The starting design was an antibody Fv directed against CyaY, an iron-sulfur cluster assembly protein from Pseudoalteromonas atlantica. All structures and binding outcomes described here were computed, and none was measured.

Target sequence: MNDSQYHQLIDDLLINLEEMLDDVEADIDYESASSILTLIFVNGSKIIINKQPPLHQLWVATKFNGHHFNYQDGLWIDERTGVEFWQFMNDAASKQAEVPVSFPRPTE

Starting design: VH: QVQLVQSGAEVKKPGASVKVSCKASGYGSTSYAIHWVRQAPGQGLEWMGYIIMYVGRTKYNEKFKGKATMTSDTSASTAYMELSSLRSDDTAVYYCARVGIGGHYFFYWGQGTTVTVSS VL: DIVMTQSPSTLSASVGDRVTITCKASQSIDDDLAWYQQKPGKAPKLLISDAKSLQSGVPSRFSGSGSGTEFTLTISSLQPDDFATYFCQQYYIWLRTFGQGTKLEIK

Predicted structure:
């Protein structure tokens, strides 16, 4: 994966996530600044999603931990846990929203 | 509630193989990796690897490559670990485990499967 | 590989005692360390995550401290239910490793 492909993958992922956030029933605000997407929950906690270009990684910081995801065969995976990005986001957002949150997995 | 239920104890002869199962239920039962952890009698815990059930992707501790083979049946929400060419020092309790939500540590554990290899 | 070394291997103590178990990592693991309790015939149970974070439902007499390479688990006033084996685990890298265990026995 070259740098241009990496940036396109993340930019598309962030656009998809923003569109999903507009449709979720839970009260989740977000701020977008260049390559950083910040989710803001009613309890004041945040999830921060950022590029890690030197390693072609996707970085997610939650209230509890930071997680790095690597891209392989259409999936972003955290190698330390084996958790896939969208499943991780369902979990983290549900925990911080204190109500169930489900992001529909992109069909690509 | 998340629950991991393992298959029963096995007694095997040297040179045989054994297949241990771990059925996951509850939230995320097929989307989370199932990790395998070994504990020899009176010994500590050793991480063996994981399988991501819904894609069948594995990651192994190099120590157990060639000894352990991890597979899954997503329709049954079940992970498997097969141990081949059993030796007496493969006698151990084998646990499956899963990370907690948003964490990197094992919050959910199976009850363990005792494998005894004796002549 | 990151080697985790626990001390002592066995600890004899009485109800009411304050006990401390140590775990040393062969390199810095920041605070990516968990403590587990295991009773005979049972699976390990998570007590403490991220070196210091007590899990819900774990008694407040348990505490964790440390960062980098040296970590401690402390039980401030030992209870009968606390006689078990304790393990530390690092998850700083994908190749997870455990300490060899500390068996806490009644004196």
């Amino acid at each position: 994966m070259n740098d241009s492909q990496y940036h396109q993958l993340i930019d598309d992922l962030l656009i998809n996530l923003e569109e999903m956030l507009d449709d979720v029933e839970a009260d989740i605000d977000y701020e977008s600044a260049s390559s950083i997407l910040t989710l803001i929950f009613v309890n004041g906690s945040k999830i921060i999603i950022n590029k890690q270009p030197p390693l072609h990684q996707l970085w997610v910081a939650t209230k509890f931990n930071g997680h790095h995801f690597n891209y392989q065969d259409g999936l972003w995976i955290d190698e330390r846990t084996g958790v896939e990005f969208w499943q991780f986001m369902n979990d983290a957002a549900s925990k911080q929203a204190e109500v169930p949150v489900s992001f529909p997995r992109p069909t690509e | 509630q998340v629950q991991l239920v393992q298959s029963g104890a096995e007694v095997k002869k040297p040179g045989a193989s054994v297949k241990v199962s771990c059925k996951a239920s509850g939230y995320g039962s097929t989307s989370y990796a199932i990790h395998w952890v070994r504990q020899a009698p009176g010994q500590g815990l050793e991480w063996m690897g994981y399988i991501i059930m819904y894609v069948g992707r594995t990651k192994y501790n190099e120590k157990f490559k060639g000894k352990a083979t991890m597979t899954s049946d997503t329709s049954a929400s079940t992970a498997y670990m097969e141990l081949s060419s059993l030796r007496s020092d493969d006698t151990a309790v084998y646990y499956c485990a899963r990370v907690g939500i948003g964490g990197h540590y094992f919050f959910y554990w199976g009850q363990g499967t005792t494998v005894t290899v004796s002549s | 590989d990151i080697v985790m070394t626990q001390s002592p291997s066995t600890l004899s103590a009485s109800v009411g005692d304050r006990v401390t178990i140590t775990c040393k990592a062969s390199q810095s693991i920041d605070d990516d360390l968990a403590w587990y309790q295991q009773k005979p015939g049972k699976a390990p149970k998570l007590l403490i995550s991220d070196a210091k974070s007590l899990q819900s439902g774990v008694p407040s007499r348990f505490s964790g401290s440390g960062s980098g390479t040296e970590f401690t688990l402390t039980i401030s006033s030992l209870q009968p239910d606390d006689f078990a084996t304790y393990f530390c685990q690092q998850y700083y890298i994908w190749l997870r490793t455990f300490g060899q265990g500390t068996k806490l026995e009644i004196k």

Binder residues are labelled heavy or light and numbered sequentially along each chain, not by an antibody scheme.

The heavy chain made most of the interface. Heavy Y27, S31 and Y32 in CDR-H1 met the target helix bearing Q87 and D91, while CDR-H2 lay across target L75, I77 and G82. CDR-H3 reached from that helix to target N65, H67, R80 and T81. The light chain converged on target R80, which formed a salt bridge with light D32.

## Mutant 1: light Y92L

In the light Y92L mutant, the binder's predicted hold on the target was essentially unchanged. The CDR-L3 tyrosine had only grazed target R80, whereas the leucine hydrogen-bonded to it through the main chain, a bond that needs no particular side chain. The change was not kept.

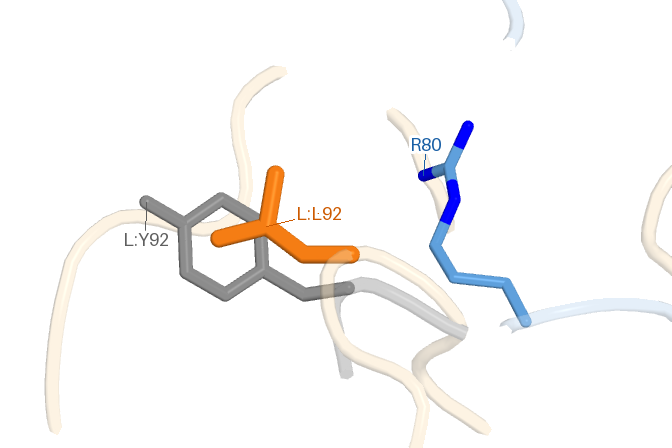
Light Y92L beside target R80, with the old side chain in gray, the new one in orange and the target in blue. In every panel, a dashed line is a polar contact in that particular model; some don't hold up in repeat predictions, and the text doesn't count them.

## Mutant 2: heavy Y50L

Compared with the best design so far, heavy Y50L was predicted to bind more weakly. The CDR-H2 tyrosine had hydrogen-bonded to the backbone of target E79 and rested against T81 and G82. Leucine, shorter and without a hydroxyl, only brushed the target, and heavy H35 also lost its contacts with target T81. Tyrosine was retained.

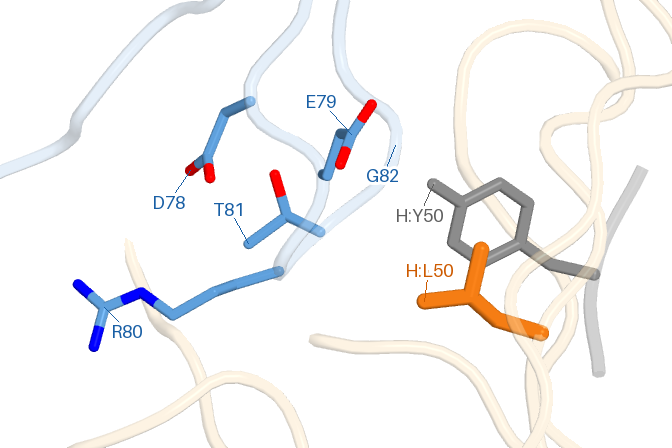
Heavy Y50L with target D78, E79, R80, T81 and G82.

## Mutant 3: heavy A33G and I52V

The predicted effect of heavy A33G with heavy I52V was to reduce binding slightly. Glycine replaced alanine's packing against target G82 with a hydrogen bond between backbones. Valine still touched target G82 but no longer reached I77. Either loss of packing may have contributed, and the pair was dropped.

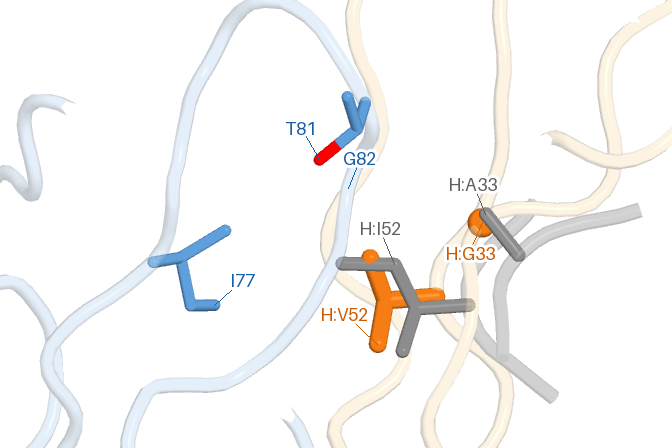
Heavy A33G and I52V with target I77, T81 and G82.

## Mutant 4: light W94K

With light W94K in place, the modelled binder plausibly bound the target about as well as before. Tryptophan had skimmed target E79 and R80, while the positively charged lysine formed a salt bridge with E79. Such pairs may barely repay the cost of shedding water. Tryptophan stayed.

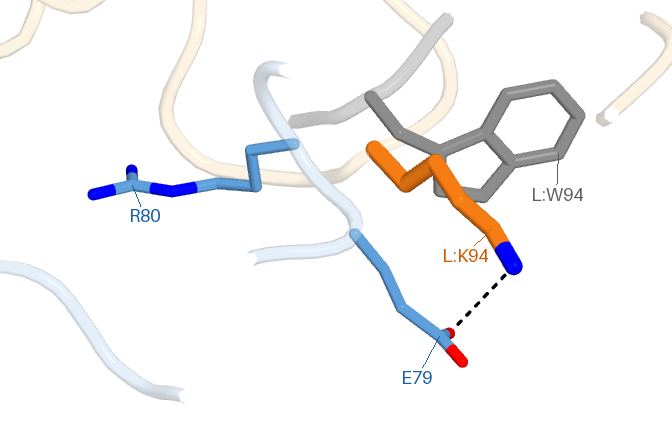
Light W94K with target E79 and R80.

## Mutant 5: heavy A33G

The predicted interaction between the target and the heavy A33G mutant probably suffered. This CDR-H1 position again traded packing against target G82 for a backbone hydrogen bond. In this background, the bond may not have made up for the missing methyl group and added flexibility. The change was set aside.

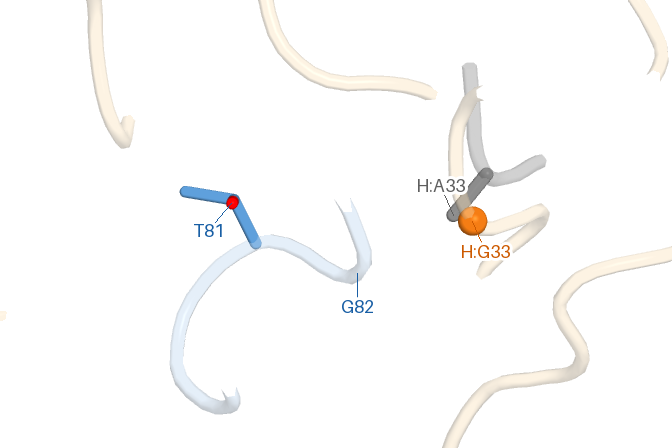
Heavy A33G with target T81 and G82.

## Mutant 6: heavy H104F

In the heavy H104F mutant, the predicted hold on the target was far weaker. The CDR-H3 histidine had nestled among target N65, H67, R80 and T81, hydrogen-bonding to H67 and R80. The mutant could not be placed reliably, so its contacts were unknown. This design may have depended on those bonds, which a phenyl ring cannot make. Histidine was retained.

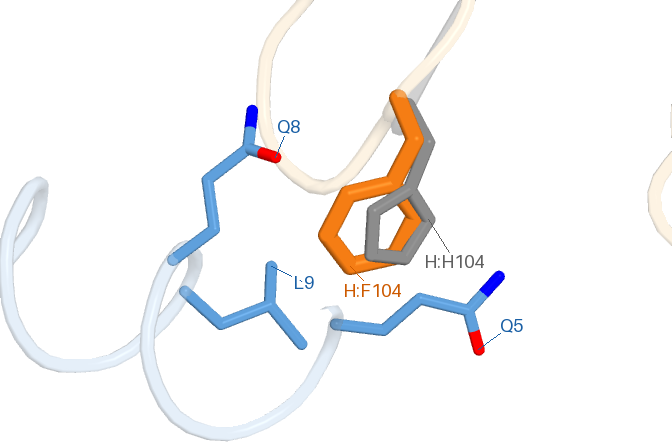
Heavy H104F, with the old binder laid onto the new pose, beside target Q5, Q8 and L9.

## Mutant 7: heavy R57V and I101H

Against the best design so far, heavy R57V with heavy I101H gave far weaker predicted binding. The arginine had hydrogen-bonded to the backbone of target Q72, and the isoleucine had lain against target D91 while its backbone bonded to K95. No dependable pose emerged, and the loss could not be assigned to either change. Both were discarded.

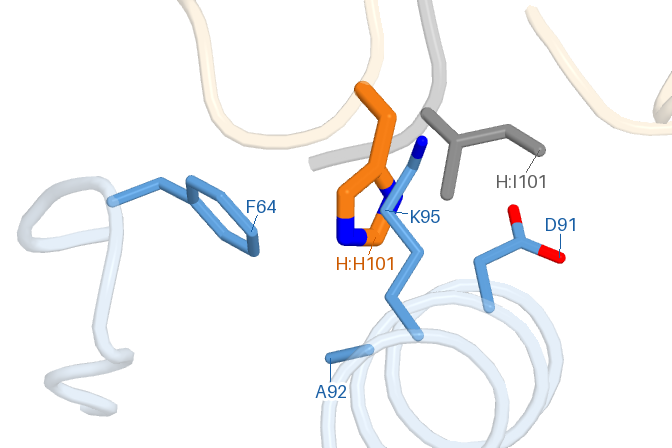
Heavy I101H with target F64, D91, A92 and K95.

## Mutant 8: heavy G103A

What heavy G103A did to predicted binding was to improve it slightly. Glycine had made marginal contact with target N65, H67 and T81, and alanine only grazed N65 and T81, so the contacts did not explain the gain. Alanine may have stiffened CDR-H3. This mutant became the best design so far.

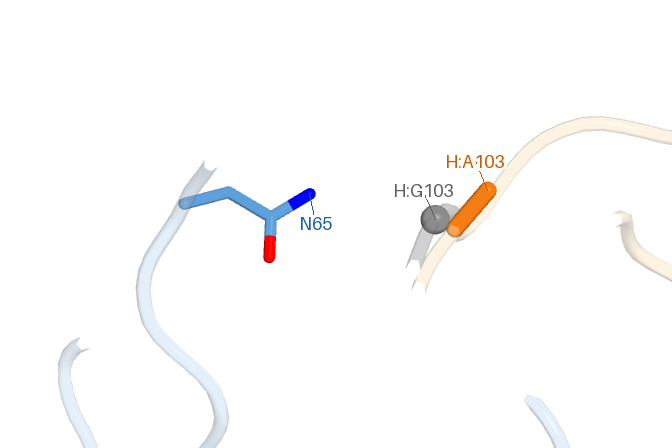
Heavy G103A with target N65.

## Mutant 9: light Y92L

With light Y92L added to the design carrying heavy A103, the modelled binder plausibly bound worse. As before, a glancing contact with target R80 became a main-chain hydrogen bond, and this time heavy R57 shifted from packing against target Q72 to a salt bridge with D73. The contacts did not reveal why a formerly neutral change now carried a cost. It was dropped.

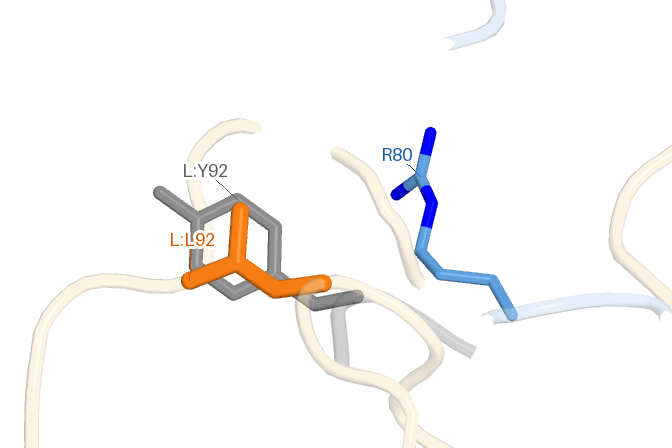
Light Y92L with target R80.

## Mutant 10: heavy H104S and light W94R

The predicted interaction suffered greatly when heavy H104S was combined with light W94R, and the binder's placement became uncertain. Serine was probably too short to span the histidine's site. Arginine put a positive charge where tryptophan had by now settled against target E79 and R80, possibly repelling the latter. The effects could not be separated, and neither change was kept.

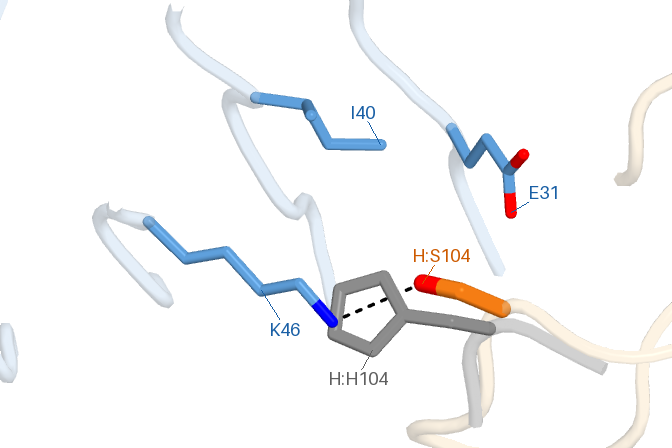
Heavy H104S, with the old binder laid onto the new pose, beside target E31, I40 and K46.

## Mutant 11: heavy A33G and G102L

In the mutant combining heavy A33G and heavy G102L, the predicted hold on the target was far stronger. Heavy G102 had offered only a backbone hydrogen bond to target N65. Leucine kept that bond and pressed against target F64, F88, D91, A92 and K95, a site whose aromatic rings and aliphatic carbons suit a nonpolar side chain. Heavy G33 again bonded to the backbone of target G82. Both changes were carried forward, although this mutant alone could not divide the credit.

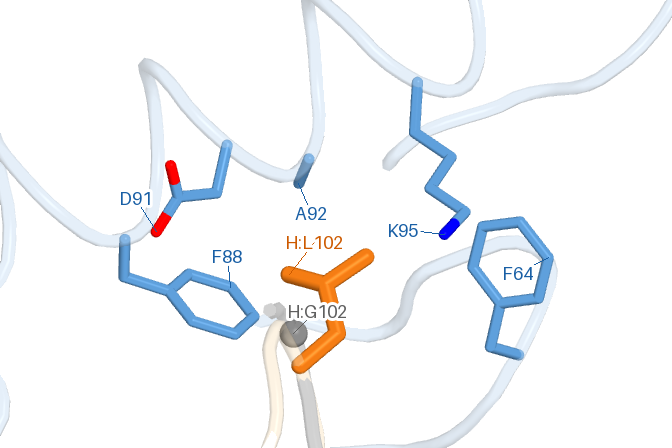
Heavy G102L with target F64, F88, D91, A92 and K95.

## Mutant 12: heavy S31G and R57H

Heavy S31G with heavy R57H was predicted to be equivalent to the best design so far. Glycine gave up serine's hydrogen bond to target Q87. Histidine replaced arginine's bonds to the backbone of target Q72 and D73 with a bond to D73, while heavy Y54 gained one to target E84. Gains and losses may have cancelled, and the pair was not adopted.

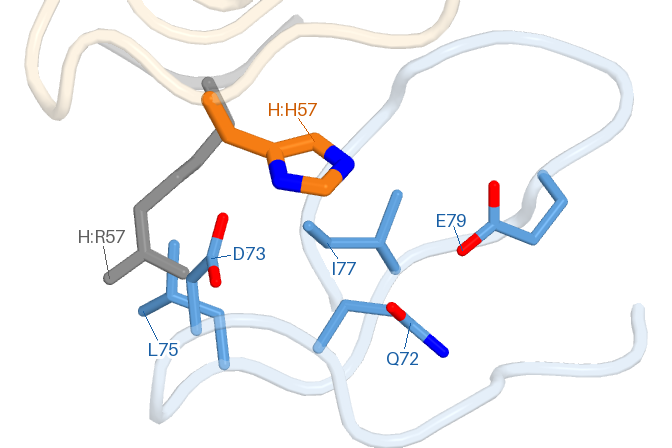
Heavy R57H with target Q72, D73, L75, I77 and E79.

## Mutant 13: light I93T

Light I93T did essentially nothing to predicted binding. Isoleucine and threonine alike only brushed target R80, suggesting that this CDR-L3 side chain was too peripheral for its polarity to matter. Isoleucine stayed.

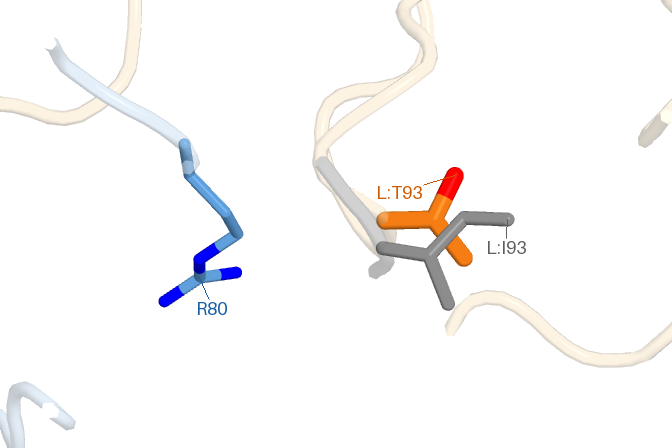
Light I93T with target R80.

## Mutant 14: heavy S31T

With heavy S31T in place, the modelled binder plausibly bound slightly better. Threonine preserved serine's hydroxyl, along with its hydrogen bond and packing against target Q87. No new contact accounted for the gain, though the branched side chain may have held the hydroxyl more steadily. The change was carried forward.

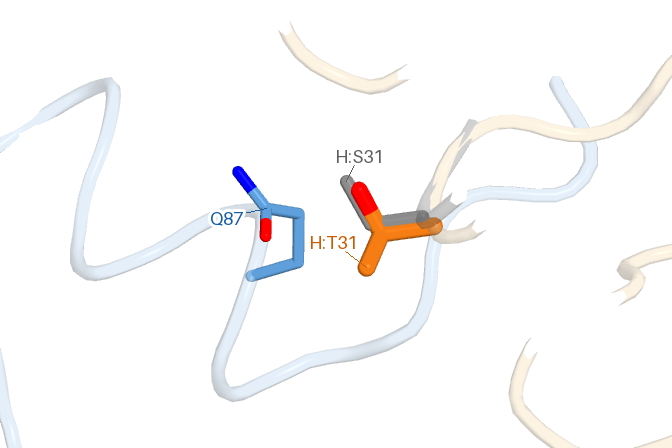
Heavy S31T with target Q87.

## Mutant 15: heavy R57Y and H104F

The predicted interaction was largely unaffected by heavy R57Y together with heavy H104F. Tyrosine exchanged arginine's bonds to the backbone of target Q72 and D73 for a bond to E79. Phenylalanine lost histidine's hydrogen bonds but stayed seated among target N65, H67, R80 and T81. Neither change was kept.

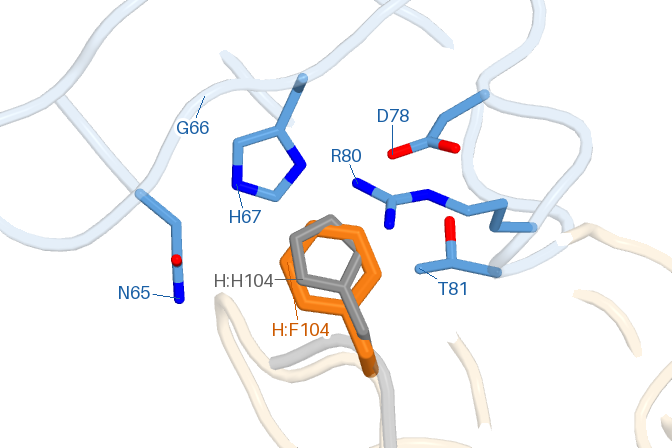
Heavy H104F with target N65, G66, H67, D78, R80 and T81.

## Mutant 16: heavy H104F

With heavy H104F alone, the predicted hold on the target was about the same, in sharp contrast to mutant 6. The ring preserved histidine's packing without its bonds to target G66, H67 and R80. The changes accumulated since then, perhaps chiefly heavy G102L, may have anchored the binder well enough to make those bonds dispensable. Histidine remained.

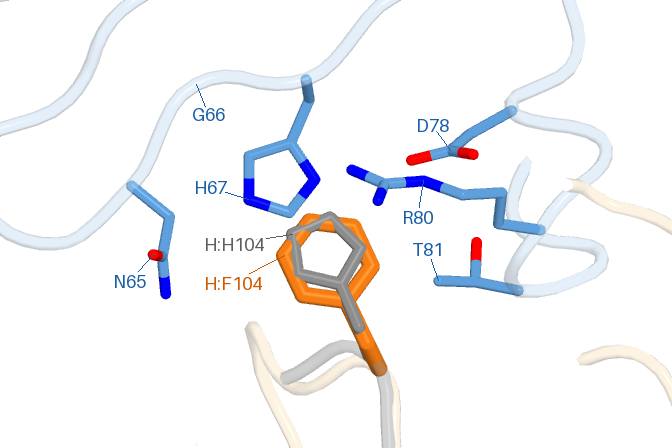
Heavy H104F among target N65, G66, H67, D78, R80 and T81.

## Mutant 17: heavy R57Y

Set against the best design so far, heavy R57Y was equivalent in predicted binding. Arginine's bonds to the target backbone gave way to ring packing against target Q72 and I77 and a hydrogen bond to E79. This patch seemed to accept either large, hydrogen-bonding side chain. Arginine was retained.

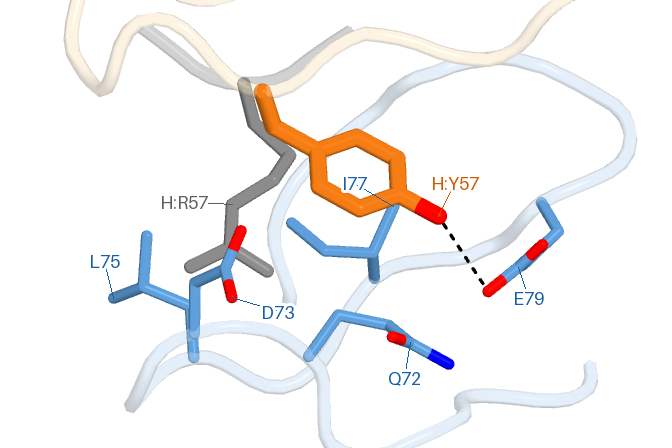
Heavy R57Y with target Q72, D73, L75, I77 and E79.

## Mutant 18: heavy L102G

The effect of heavy L102G was to reduce predicted binding greatly. The backbone bond to target N65 survived, but the packing against target F64, F88, D91, A92 and K95 vanished. This reversal isolated the leucine side chain and pointed to it as the main source of the gain in mutant 11. Leucine was kept.

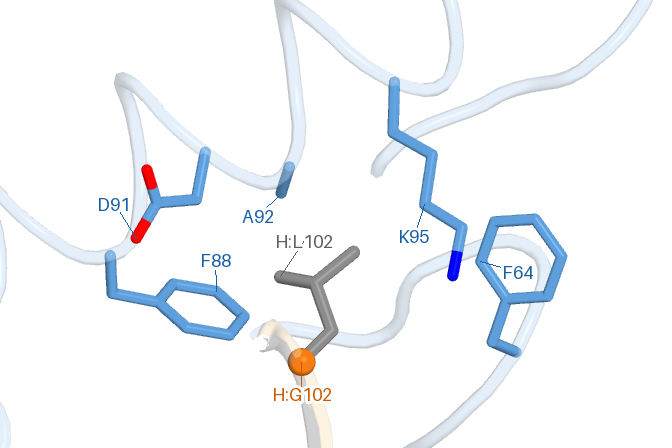
Heavy L102G with target F64, F88, D91, A92 and K95.

## Mutant 19: heavy V55N and R57Y

With heavy V55N and heavy R57Y in place, the modelled binder plausibly bound about equally well. Asparagine maintained valine's contact with target L75 and took over arginine's hydrogen bonds to the backbone of target Q72 and D73, while tyrosine bonded to E79. The polar contacts appeared to be redistributed without net benefit, and the pair was not adopted.

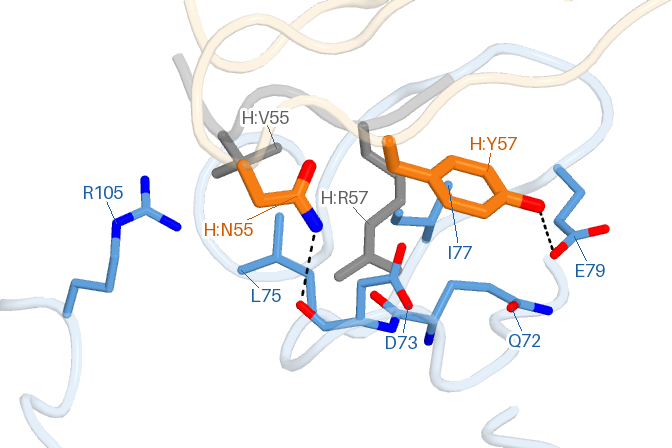
Heavy V55N and R57Y with target Q72, D73, L75, I77, E79 and R105.

## The final design

The best design overall was mutant 14, which carried heavy S31T, A33G, G102L and G103A with an unaltered light chain. It was predicted to bind far better than the starting design, and its interface was modelled with confidence.

Final design: VH: QVQLVQSGAEVKKPGASVKVSCKASGYGSTTYGIHWVRQAPGQGLEWMGYIIMYVGRTKYNEKFKGKATMTSDTSASTAYMELSSLRSDDTAVYYCARVGILAHYFFYWGQGTTVTVSS VL: DIVMTQSPSTLSASVGDRVTITCKASQSIDDDLAWYQQKPGKAPKLLISDAKSLQSGVPSRFSGSGSGTEFTLTISSLQPDDFATYFCQQYYIWLRTFGQGTKLEIK

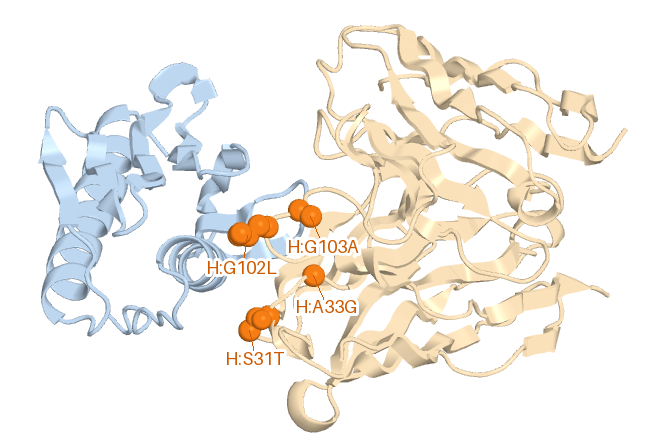
The whole final complex, with the target in pale blue, the binder in pale orange and the side chains that differ from the start as orange spheres.

## What the predictions favored

Above all, the predictions favored a hydrophobic side chain at heavy 102, where leucine filled the site formed by target F64, F88 and A92 and flanked by D91 and K95. Alanine at heavy 103 and threonine at heavy 31, the latter bonding to target Q87, each added a little. Glycine at heavy 33 was carried along with the leucine but showed no benefit of its own.

Around target E79 to G82, the predictions preferred tyrosine to leucine at heavy 50 and supported a ring at heavy 104. Histidine was the safer choice there, since phenylalanine was tolerated only in the improved design. Light D32, Y91 and R96 held target R80 in both the starting and final designs, as heavy Y27 and Y32 held the target helix, but these positions were never varied.

Heavy 57 accepted arginine, tyrosine or, within a pair of changes, histidine, and new polar contacts there or at heavy 55 and light 94 brought no predicted gain. The changes to avoid were glycine at heavy 102, leucine at heavy 50 and leucine at light 92, which was neutral at best. The predictions also strongly disfavored heavy R57V with heavy I101H, and heavy H104S with light W94R, each tried only as a pair.